# Varying a nanobody against mouse heart fatty acid-binding protein

The nanobody covered a patch of mouse heart fatty acid-binding protein formed by two helices, the turn between them and several neighbouring loops.

Target sequence: ADAFVGTWKLVDSKNFDDYMKSLGVGFATRQVASMTKPTTIIEKNGDTITIKTQSTFKNTEINFQLGIEFDEVTADDRKVKSLVTLDGGKLIHVQKWNGQETTLTRELVDGKLILTLTHGSVVSTRTYEKEA

Starting nanobody: EVQLVESGGGLVQPGGSLTLSCAASGSGITIFEMAWYRQAPGKKRELVAGIIVGGFIAYMDSVKGRFTISRDNAKNSVYLQMNSLRAEDTAVYYCTANIRIRGGLEPYDYWGQGTLVTVSS

A model of the two together, with the target as the first chain:
Amino acid sequence: ADAFVGTWKLVDSKNFDDYMKSLGVGFATRQVASMTKPTTIIEKNGDTITIKTQSTFKNTEINFQLGIEFDEVTADDRKVKSLVTLDGGKLIHVQKWNGQETTLTRELVDGKLILTLTHGSVVSTRTYEKEA
Amino acid sequence: EVQLVESGGGLVQPGGSLTLSCAASGSGITIFEMAWYRQAPGKKRELVAGIIVGGFIAYMDSVKGRFTISRDNAKNSVYLQMNSLRAEDTAVYYCTANIRIRGGLEPYDYWGQGTLVTVSS
Repeated sequence: ADAFVGTWKLVDSKNFDDYMKSLGVGFATRQVASMTKPTTIIEKNGDTITIKTQSTFKNTEINFQLGIEFDEVTADDRKVKSLVTLDGGKLIHVQKWNGQETTLTRELVDGKLILTLTHGSVVSTRTYEKEA
Repeated sequence: EVQLVESGGGLVQPGGSLTLSCAASGSGITIFEMAWYRQAPGKKRELVAGIIVGGFIAYMDSVKGRFTISRDNAKNSVYLQMNSLRAEDTAVYYCTANIRIRGGLEPYDYWGQGTLVTVSS
């Protein structure tokens, strides 16, 4: 988990509009979000991991311990039950609500942070680079 | 059934003002965003102003300082106050909203039929 710690800036995004649409995110919000290059800040204090996502239109923050379910209000205002685990070097975040689920998988590839967003058959890949 | 009904369009001289209104009808609805789009002949539909997720207000650059979007949650309505109108503001203006109906799983995007704004000397 320590390898994920840092400040990461979005440099590439694929299929994010379709992912957001699959979650019911409104058309105007998707347009604004698709043009935004957020910064993700990952911190660790003891067993607590903090992930902050910052952009000009929306800021979110979650605090959790691996393997311990927590309540989360998502950037698109879903109220979900979240569980984050570390498996095979990947940080796997499952959100569950209303009998549905989506998975946010973070992994490090060649020094870049790859965020894979999965909802049903819809997959989005967002690539972040470490800010000095 | 959810319907969005726009009103307030019309003919106005350059420099004039108009207020557009849009009301969402329907029982048991939750509204997550409301926005105004416009489409001029031969042009793509474009976002004019929106009150989107988290209450964030977005304006296209060409209307900043001239147009003001506001929302009345009690009336499920959104308004667009358009001041200092120019010929290039001539378009059909469409209201859109992202709405979940009670008992539904996901919100959906709804669109009004549009209201024509003509700015001419």

Structures and binding effects alike were predicted from modelled interfaces, not measured. Numbering runs sequentially along each chain and follows no antibody scheme. Each variant was made from the current lead, initially the starting nanobody.

## 1. P107N and D109I

In CDR3, Pro107 rested on target Gly24. Asp109 lay against target Gly26 and Phe27, hydrogen-bonded to the Phe27 backbone and formed a salt bridge with Arg30. The modelled interface deteriorated. Asn107 only grazed Gly24, and Ile109 kept just the Gly26 contact, although binder Phe56 gained target Lys58. Losing the aspartate's polar interactions probably mattered, but neither substitution was tested alone.

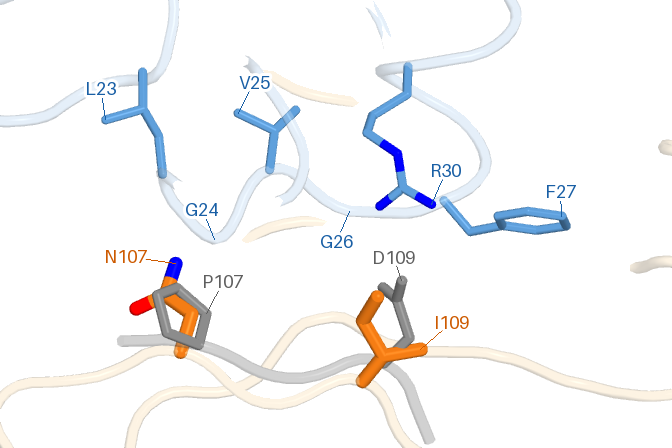
P107N and D109I near target Gly24, Phe27 and Arg30, with old side chains gray, new ones orange and target residues blue. In every panel, a dashed line is a polar contact in that particular model; the text goes by what most predictions agree on, which may be fewer bonds.

## 2. E33Y

Glu33 in CDR1 touched target Gly26 and Ala28, hydrogen-bonding to the Thr29 side chain and the backbone of Phe27, Ala28 and Thr29. With tyrosine, the modelled interface deteriorated sharply, and no reliable pose emerged. A carboxylate suits the exposed backbone amides at the start of a helix, where a bulky ring probably fitted poorly.

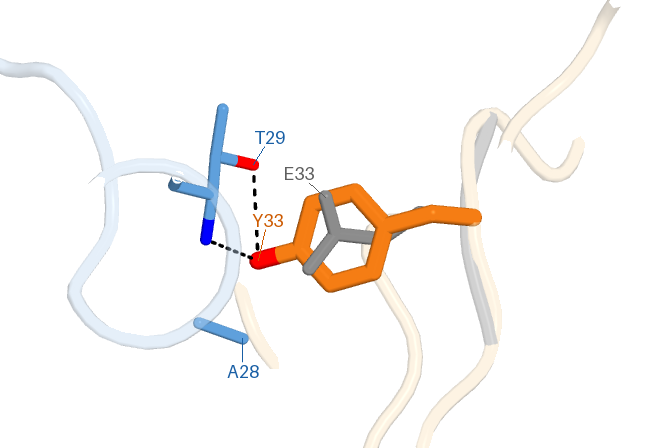
E33Y beside target Ala28 and Thr29, with the old binder laid onto the new pose.

## 3. E33K and A35Y

Lysine replaced the hydrogen-bonding Glu33, and tyrosine replaced binder Ala35, which skimmed target Ala28. A large deterioration followed, leaving the modelled pose uncertain. Charge reversal, crowding or both could have been responsible.

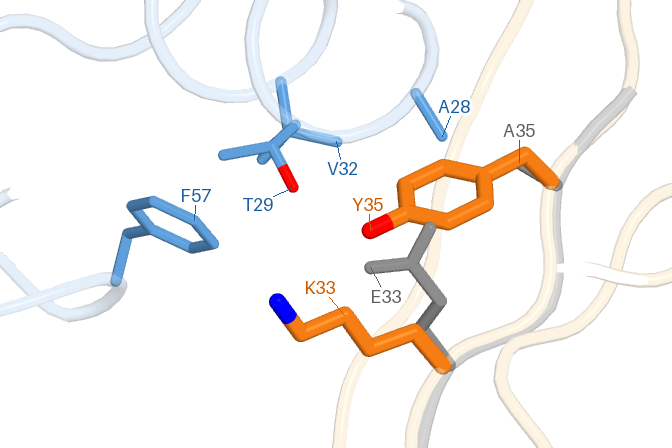
E33K and A35Y near target Ala28, Thr29, Val32 and Phe57, with the old binder superimposed on the new pose.

## 4. E33F and D109W

Aromatic residues replaced the two binder carboxylates that bonded to the backbone of target Phe27. The modelled interface deteriorated severely. The nanobody could not be placed with confidence, plausibly because neither ring could accept those hydrogen bonds.

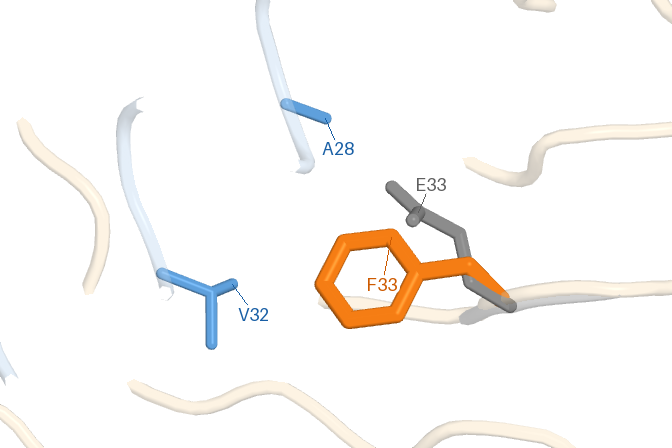
E33F near target Ala28 and Val32, with the old binder overlaid on the new pose.

## 5. G54Y

Gly54 in CDR2 lightly touched target Lys58 and Asp77. Tyrosine made the modelled interface much worse. With no dependable pose, contacts could not explain why, though the loop may have needed glycine's small size or backbone freedom.

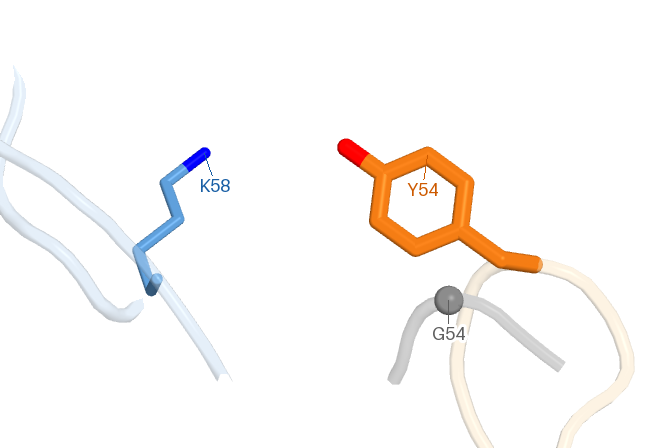
G54Y near target Lys58, with the old binder laid onto the new pose.

## 6. I52L and Y108H

Ile52 in CDR2 sat against target Ala28, Thr29, Val32 and Phe57, whereas Tyr108 in CDR3 had no persistent target contact. The modelled interface improved, and this variant became the current lead. Leu52 touched Ala28 and Val32, and His108 remained unengaged. Binder Glu106 gained target Gly24, while binder Tyr37 stopped packing against target Gln31. Leucine's branching may have suited this hydrophobic patch, but the contacts neither explained the gain nor separated the substitutions.

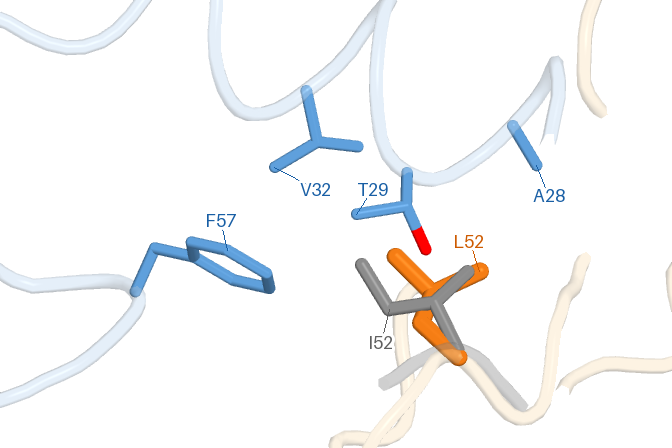
I52L among target Ala28, Thr29, Val32 and Phe57.

## 7. F32K and E33S

Binder Phe32 brushed target Asp77, while its neighbour Glu33 held the start of the target helix. The modelled interface was about as good as before, so the lead stayed. Lys32 formed a salt bridge with Asp77, and Ser33 scarcely reached target Thr29. The bridge may have offset the lost hydrogen bonds, or small, polar serine may simply have been easy to accommodate.

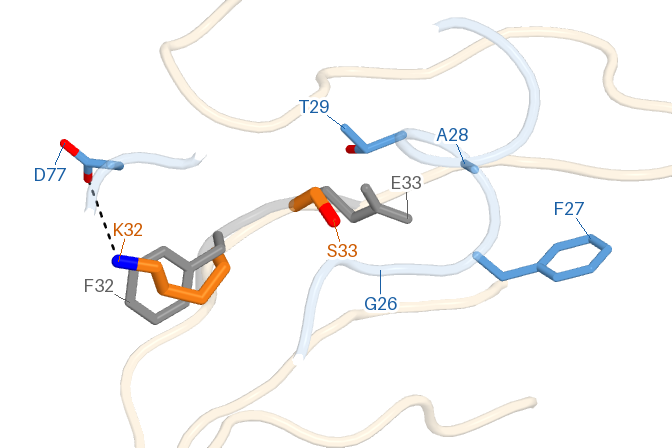
F32K and E33S near target Gly26 to Thr29 and Asp77.

## 8. F56V and P107T

Binder Phe56 leaned on target Phe57, and binder Pro107 on target Gly24. These substitutions left the modelled interface roughly level and were not kept. Val56 still met Phe57, suggesting that a smaller hydrophobe sufficed. Thr107 hydrogen-bonded to the Gly24 backbone as binder Asn98 lost its bond there, perhaps an even exchange.

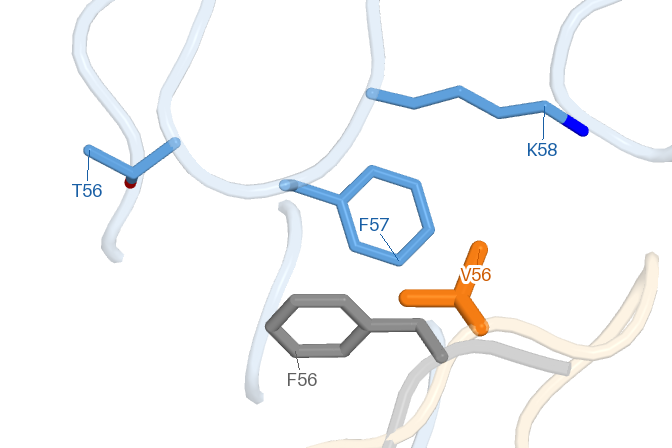
F56V beside target Thr56, Phe57 and Lys58.

## 9. E33Y and L52Y

Tyrosines replaced binder Glu33, bonded to the helix backbone, and binder Leu52, in contact with target Ala28 and Val32. The modelled interface deteriorated greatly, with no trustworthy pose. E33Y alone had done likewise, so the effect of Tyr52 remained unknown.

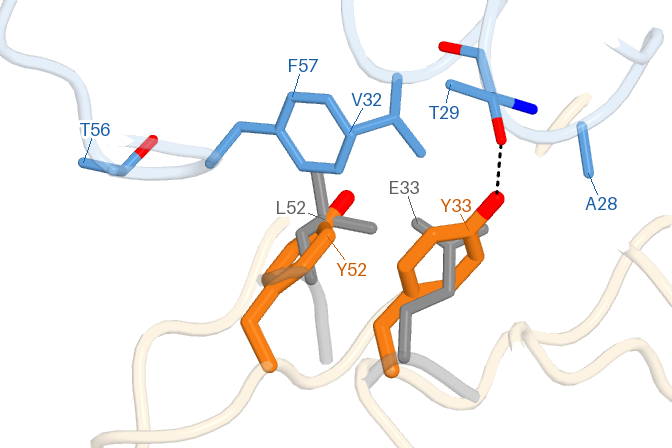
E33Y and L52Y near target Ala28, Thr29, Val32 and Phe57, with the old binder superimposed on the new pose.

## 10. G55D

Gly55 in CDR2 had no regular partner on the target. Aspartate made little difference to the modelled interface, and the lead was retained. Asp55 found no partner either, which probably explained the tolerance.

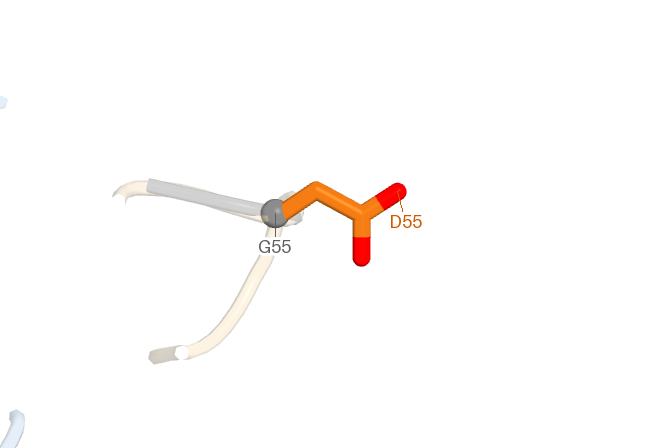
G55D, with no target residue close enough to draw.

## 11. E33L

Leucine replaced binder Glu33, the hydrogen-bond partner of target Phe27, Ala28 and Thr29. The modelled interface deteriorated steeply. Leu33 settled against target Ala28 and Val32 in a shifted pose, and binder Val53 lost its packing and backbone hydrogen bond to Thr29. New hydrophobic contacts apparently could not make up for the polar ones.

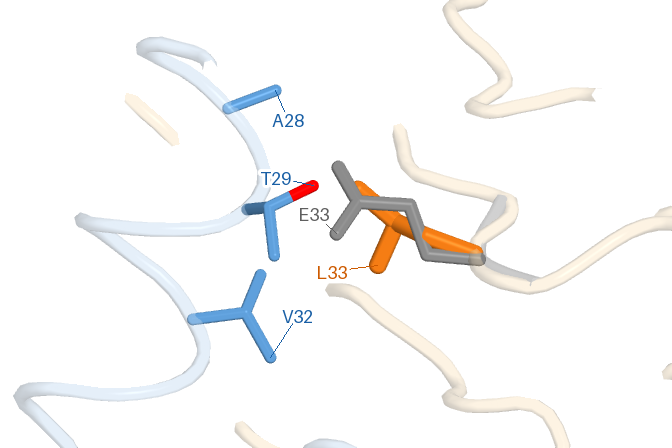
E33L near target Ala28, Thr29 and Val32, with the old binder overlaid on the new pose.

## 12. A58V and L105K

Ala58 in CDR2 made no lasting target contact, and Leu105 in CDR3 grazed the target's Asn98 and Gln100. Together the substitutions improved the modelled interface, and both entered the current lead. Val58 reached target Val32, while Lys105 remained in marginal contact. Extra hydrophobic packing may have helped, as may a polar residue at the rim, but neither was isolated.

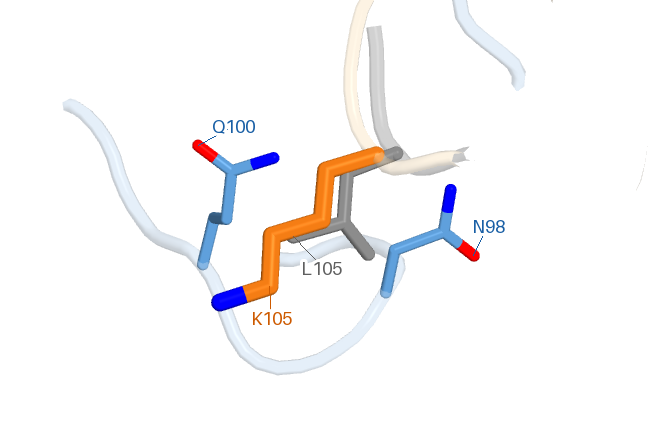
L105K beside target Asn98 and Gln100.

## 13. K105P and E106V

Binder Lys105 skimmed target Asn98 and Gln100, and binder Glu106 lay on target Gly24. The modelled interface held steady, leaving the lead in place. The Pro105 backbone bonded to Gln100, and Val106 touched target Leu23 as well as Gly24. Binder Val58 lost target Val32, possibly offsetting these additions.

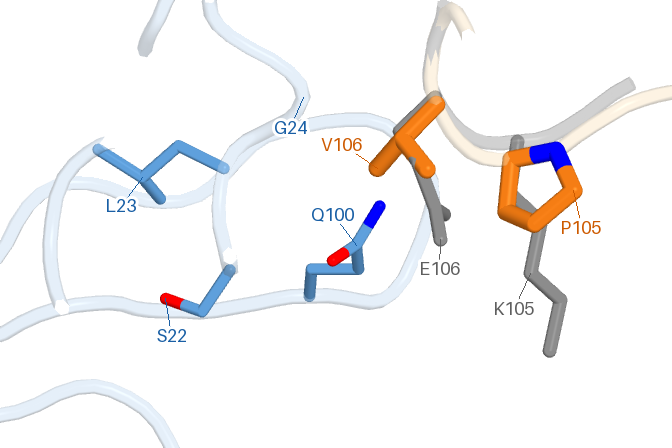
K105P and E106V near target Leu23, Gly24 and Gln100.

## 14. L52T and K105H

In the current lead, Leu52 contacted target Ala28, Val32 and Phe57, while Lys105 brushed target Asn98 and Gln100. The modelled interface deteriorated sharply. His105 remained peripheral, but Thr52 kept only a faint contact with target Thr29. Binder Glu33 and Val53 lost hydrogen bonds to target Phe27 and Thr29, respectively. Short, polar threonine probably underfilled the patch, although histidine may have contributed.

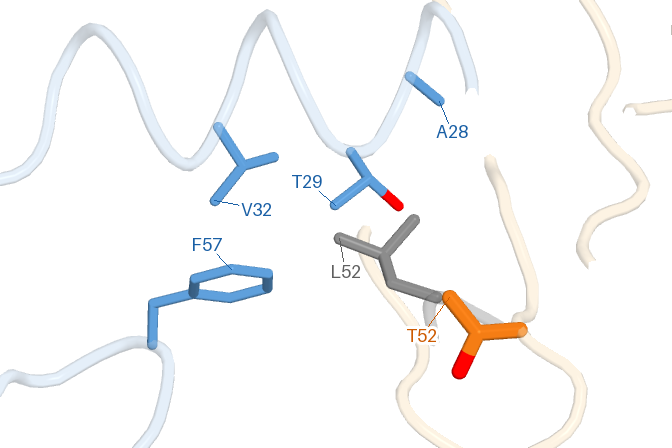
L52T among target Ala28, Thr29, Val32 and Phe57.

## 15. N98T and D109N

The binder's Asn98 hydrogen-bonded to the backbone of target Gly24, and its Asp109 engaged target Gly26, Phe27 and Arg30. Replacing both caused a large deterioration of the modelled interface. Thr98 touched Gly26 without bonding to Gly24, and Asn109 kept neither the salt bridge nor the backbone bond. Binder Glu33 also lost its bond to Phe27, suggesting that these polar contacts supported one another.

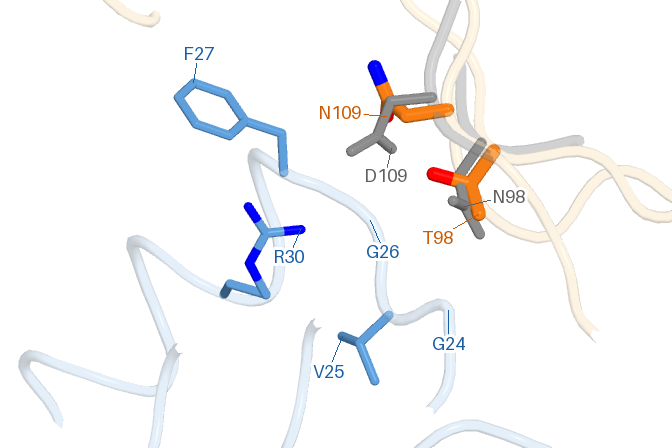
N98T and D109N near target Gly24, Gly26, Phe27 and Arg30.

## 16. E106L

Binder Glu106 rested against target Gly24. With leucine the modelled interface improved slightly, and the variant became the current lead. Leu106 met target Leu23 instead, a hydrophobic pairing that plausibly supplied the small gain, although binder Val58 lost contact with target Val32.

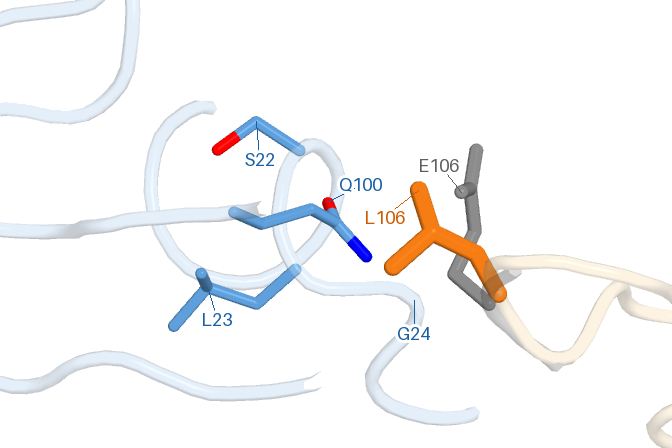
E106L near target Ser22, Leu23, Gly24 and Gln100.

## 17. K105Q

In this lead, the Lys105 backbone hydrogen-bonded to target Asn98 and Gln100. Glutamine brought no appreciable change in the quality of the modelled interface and was not carried forward. Gln105 had no stable contact, but the backbone of binder Gly104 bonded to target Asn98 and binder Phe32 met target Asp77, perhaps compensating.

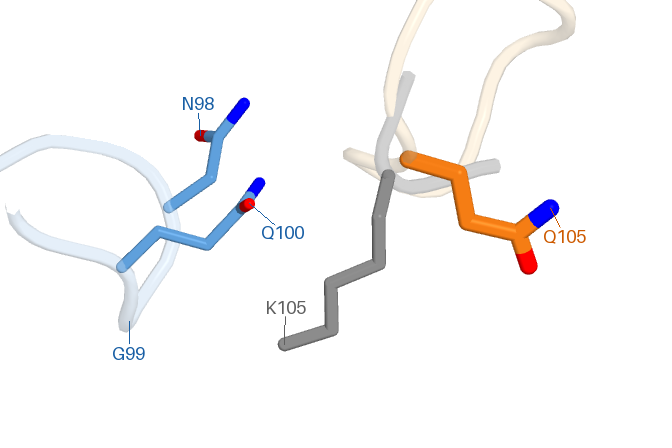
K105Q beside target Asn98, Gly99 and Gln100.

## 18. K105P

Proline replaced binder Lys105, whose backbone engaged target Asn98 and Gln100. The modelled interface fared about the same, and lysine stayed. Pro105 retained the backbone bond to Gln100, suggesting that the side chain mattered little here.

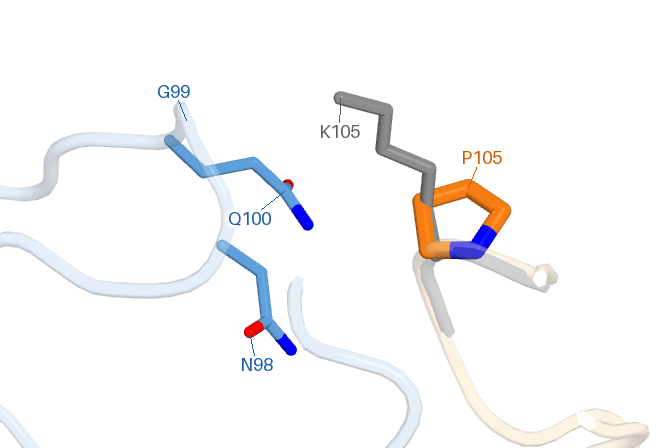
K105P beside target Asn98, Gly99 and Gln100.

## The resulting design and the target's preferences

Variant 16 ranked best overall, carrying I52L, A58V, L105K, E106L and Y108H. Its interface was confidently modelled and predicted to be far better than that of the starting nanobody.

Final sequence: EVQLVESGGGLVQPGGSLTLSCAASGSGITIFEMAWYRQAPGKKRELVAGILVGGFIVYMDSVKGRFTISRDNAKNSVYLQMNSLRAEDTAVYYCTANIRIRGGKLPHDYWGQGTLVTVSS

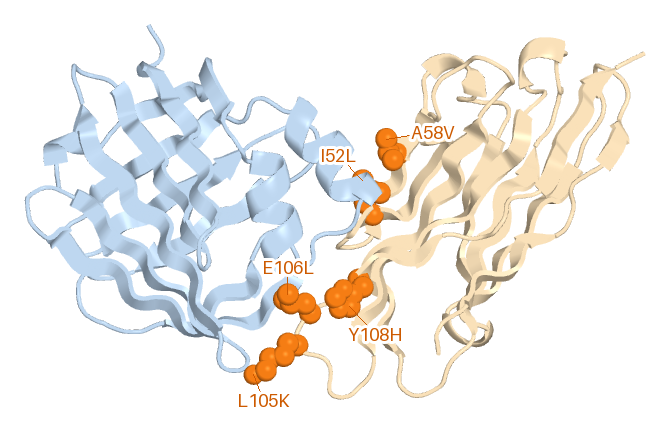
The final complex, with the target pale blue, the binder pale orange and side chains that differ from the start as orange spheres.

The predictions favored polar side chains around the target's turn and the start of the following helix. Binder Glu33 bonded to target Phe27 through Thr29, binder Asn98 to target Gly24, and binder Asp109 to target Phe27 and Arg30. The binder's Tyr37 and Val53 backbone added hydrogen bonds to target Gln31 and Thr29, respectively.

Around this core they favored hydrophobic packing: binder Leu52 against target Ala28, Val32 and Phe57, binder Phe56 against Phe57, framework Tyr37 and Trp111 against target Phe27 and, for a slight gain, binder Leu106 against target Leu23. Binder positions 55 and 105 tolerated change.

The predictions disfavored aromatic residues or leucine at binder position 33, tyrosine at 54, and the paired substitutions that introduced Lys33 or Thr52 or removed Asp109. Glu33 was replaced without predicted cost only by serine, accompanied by Lys32.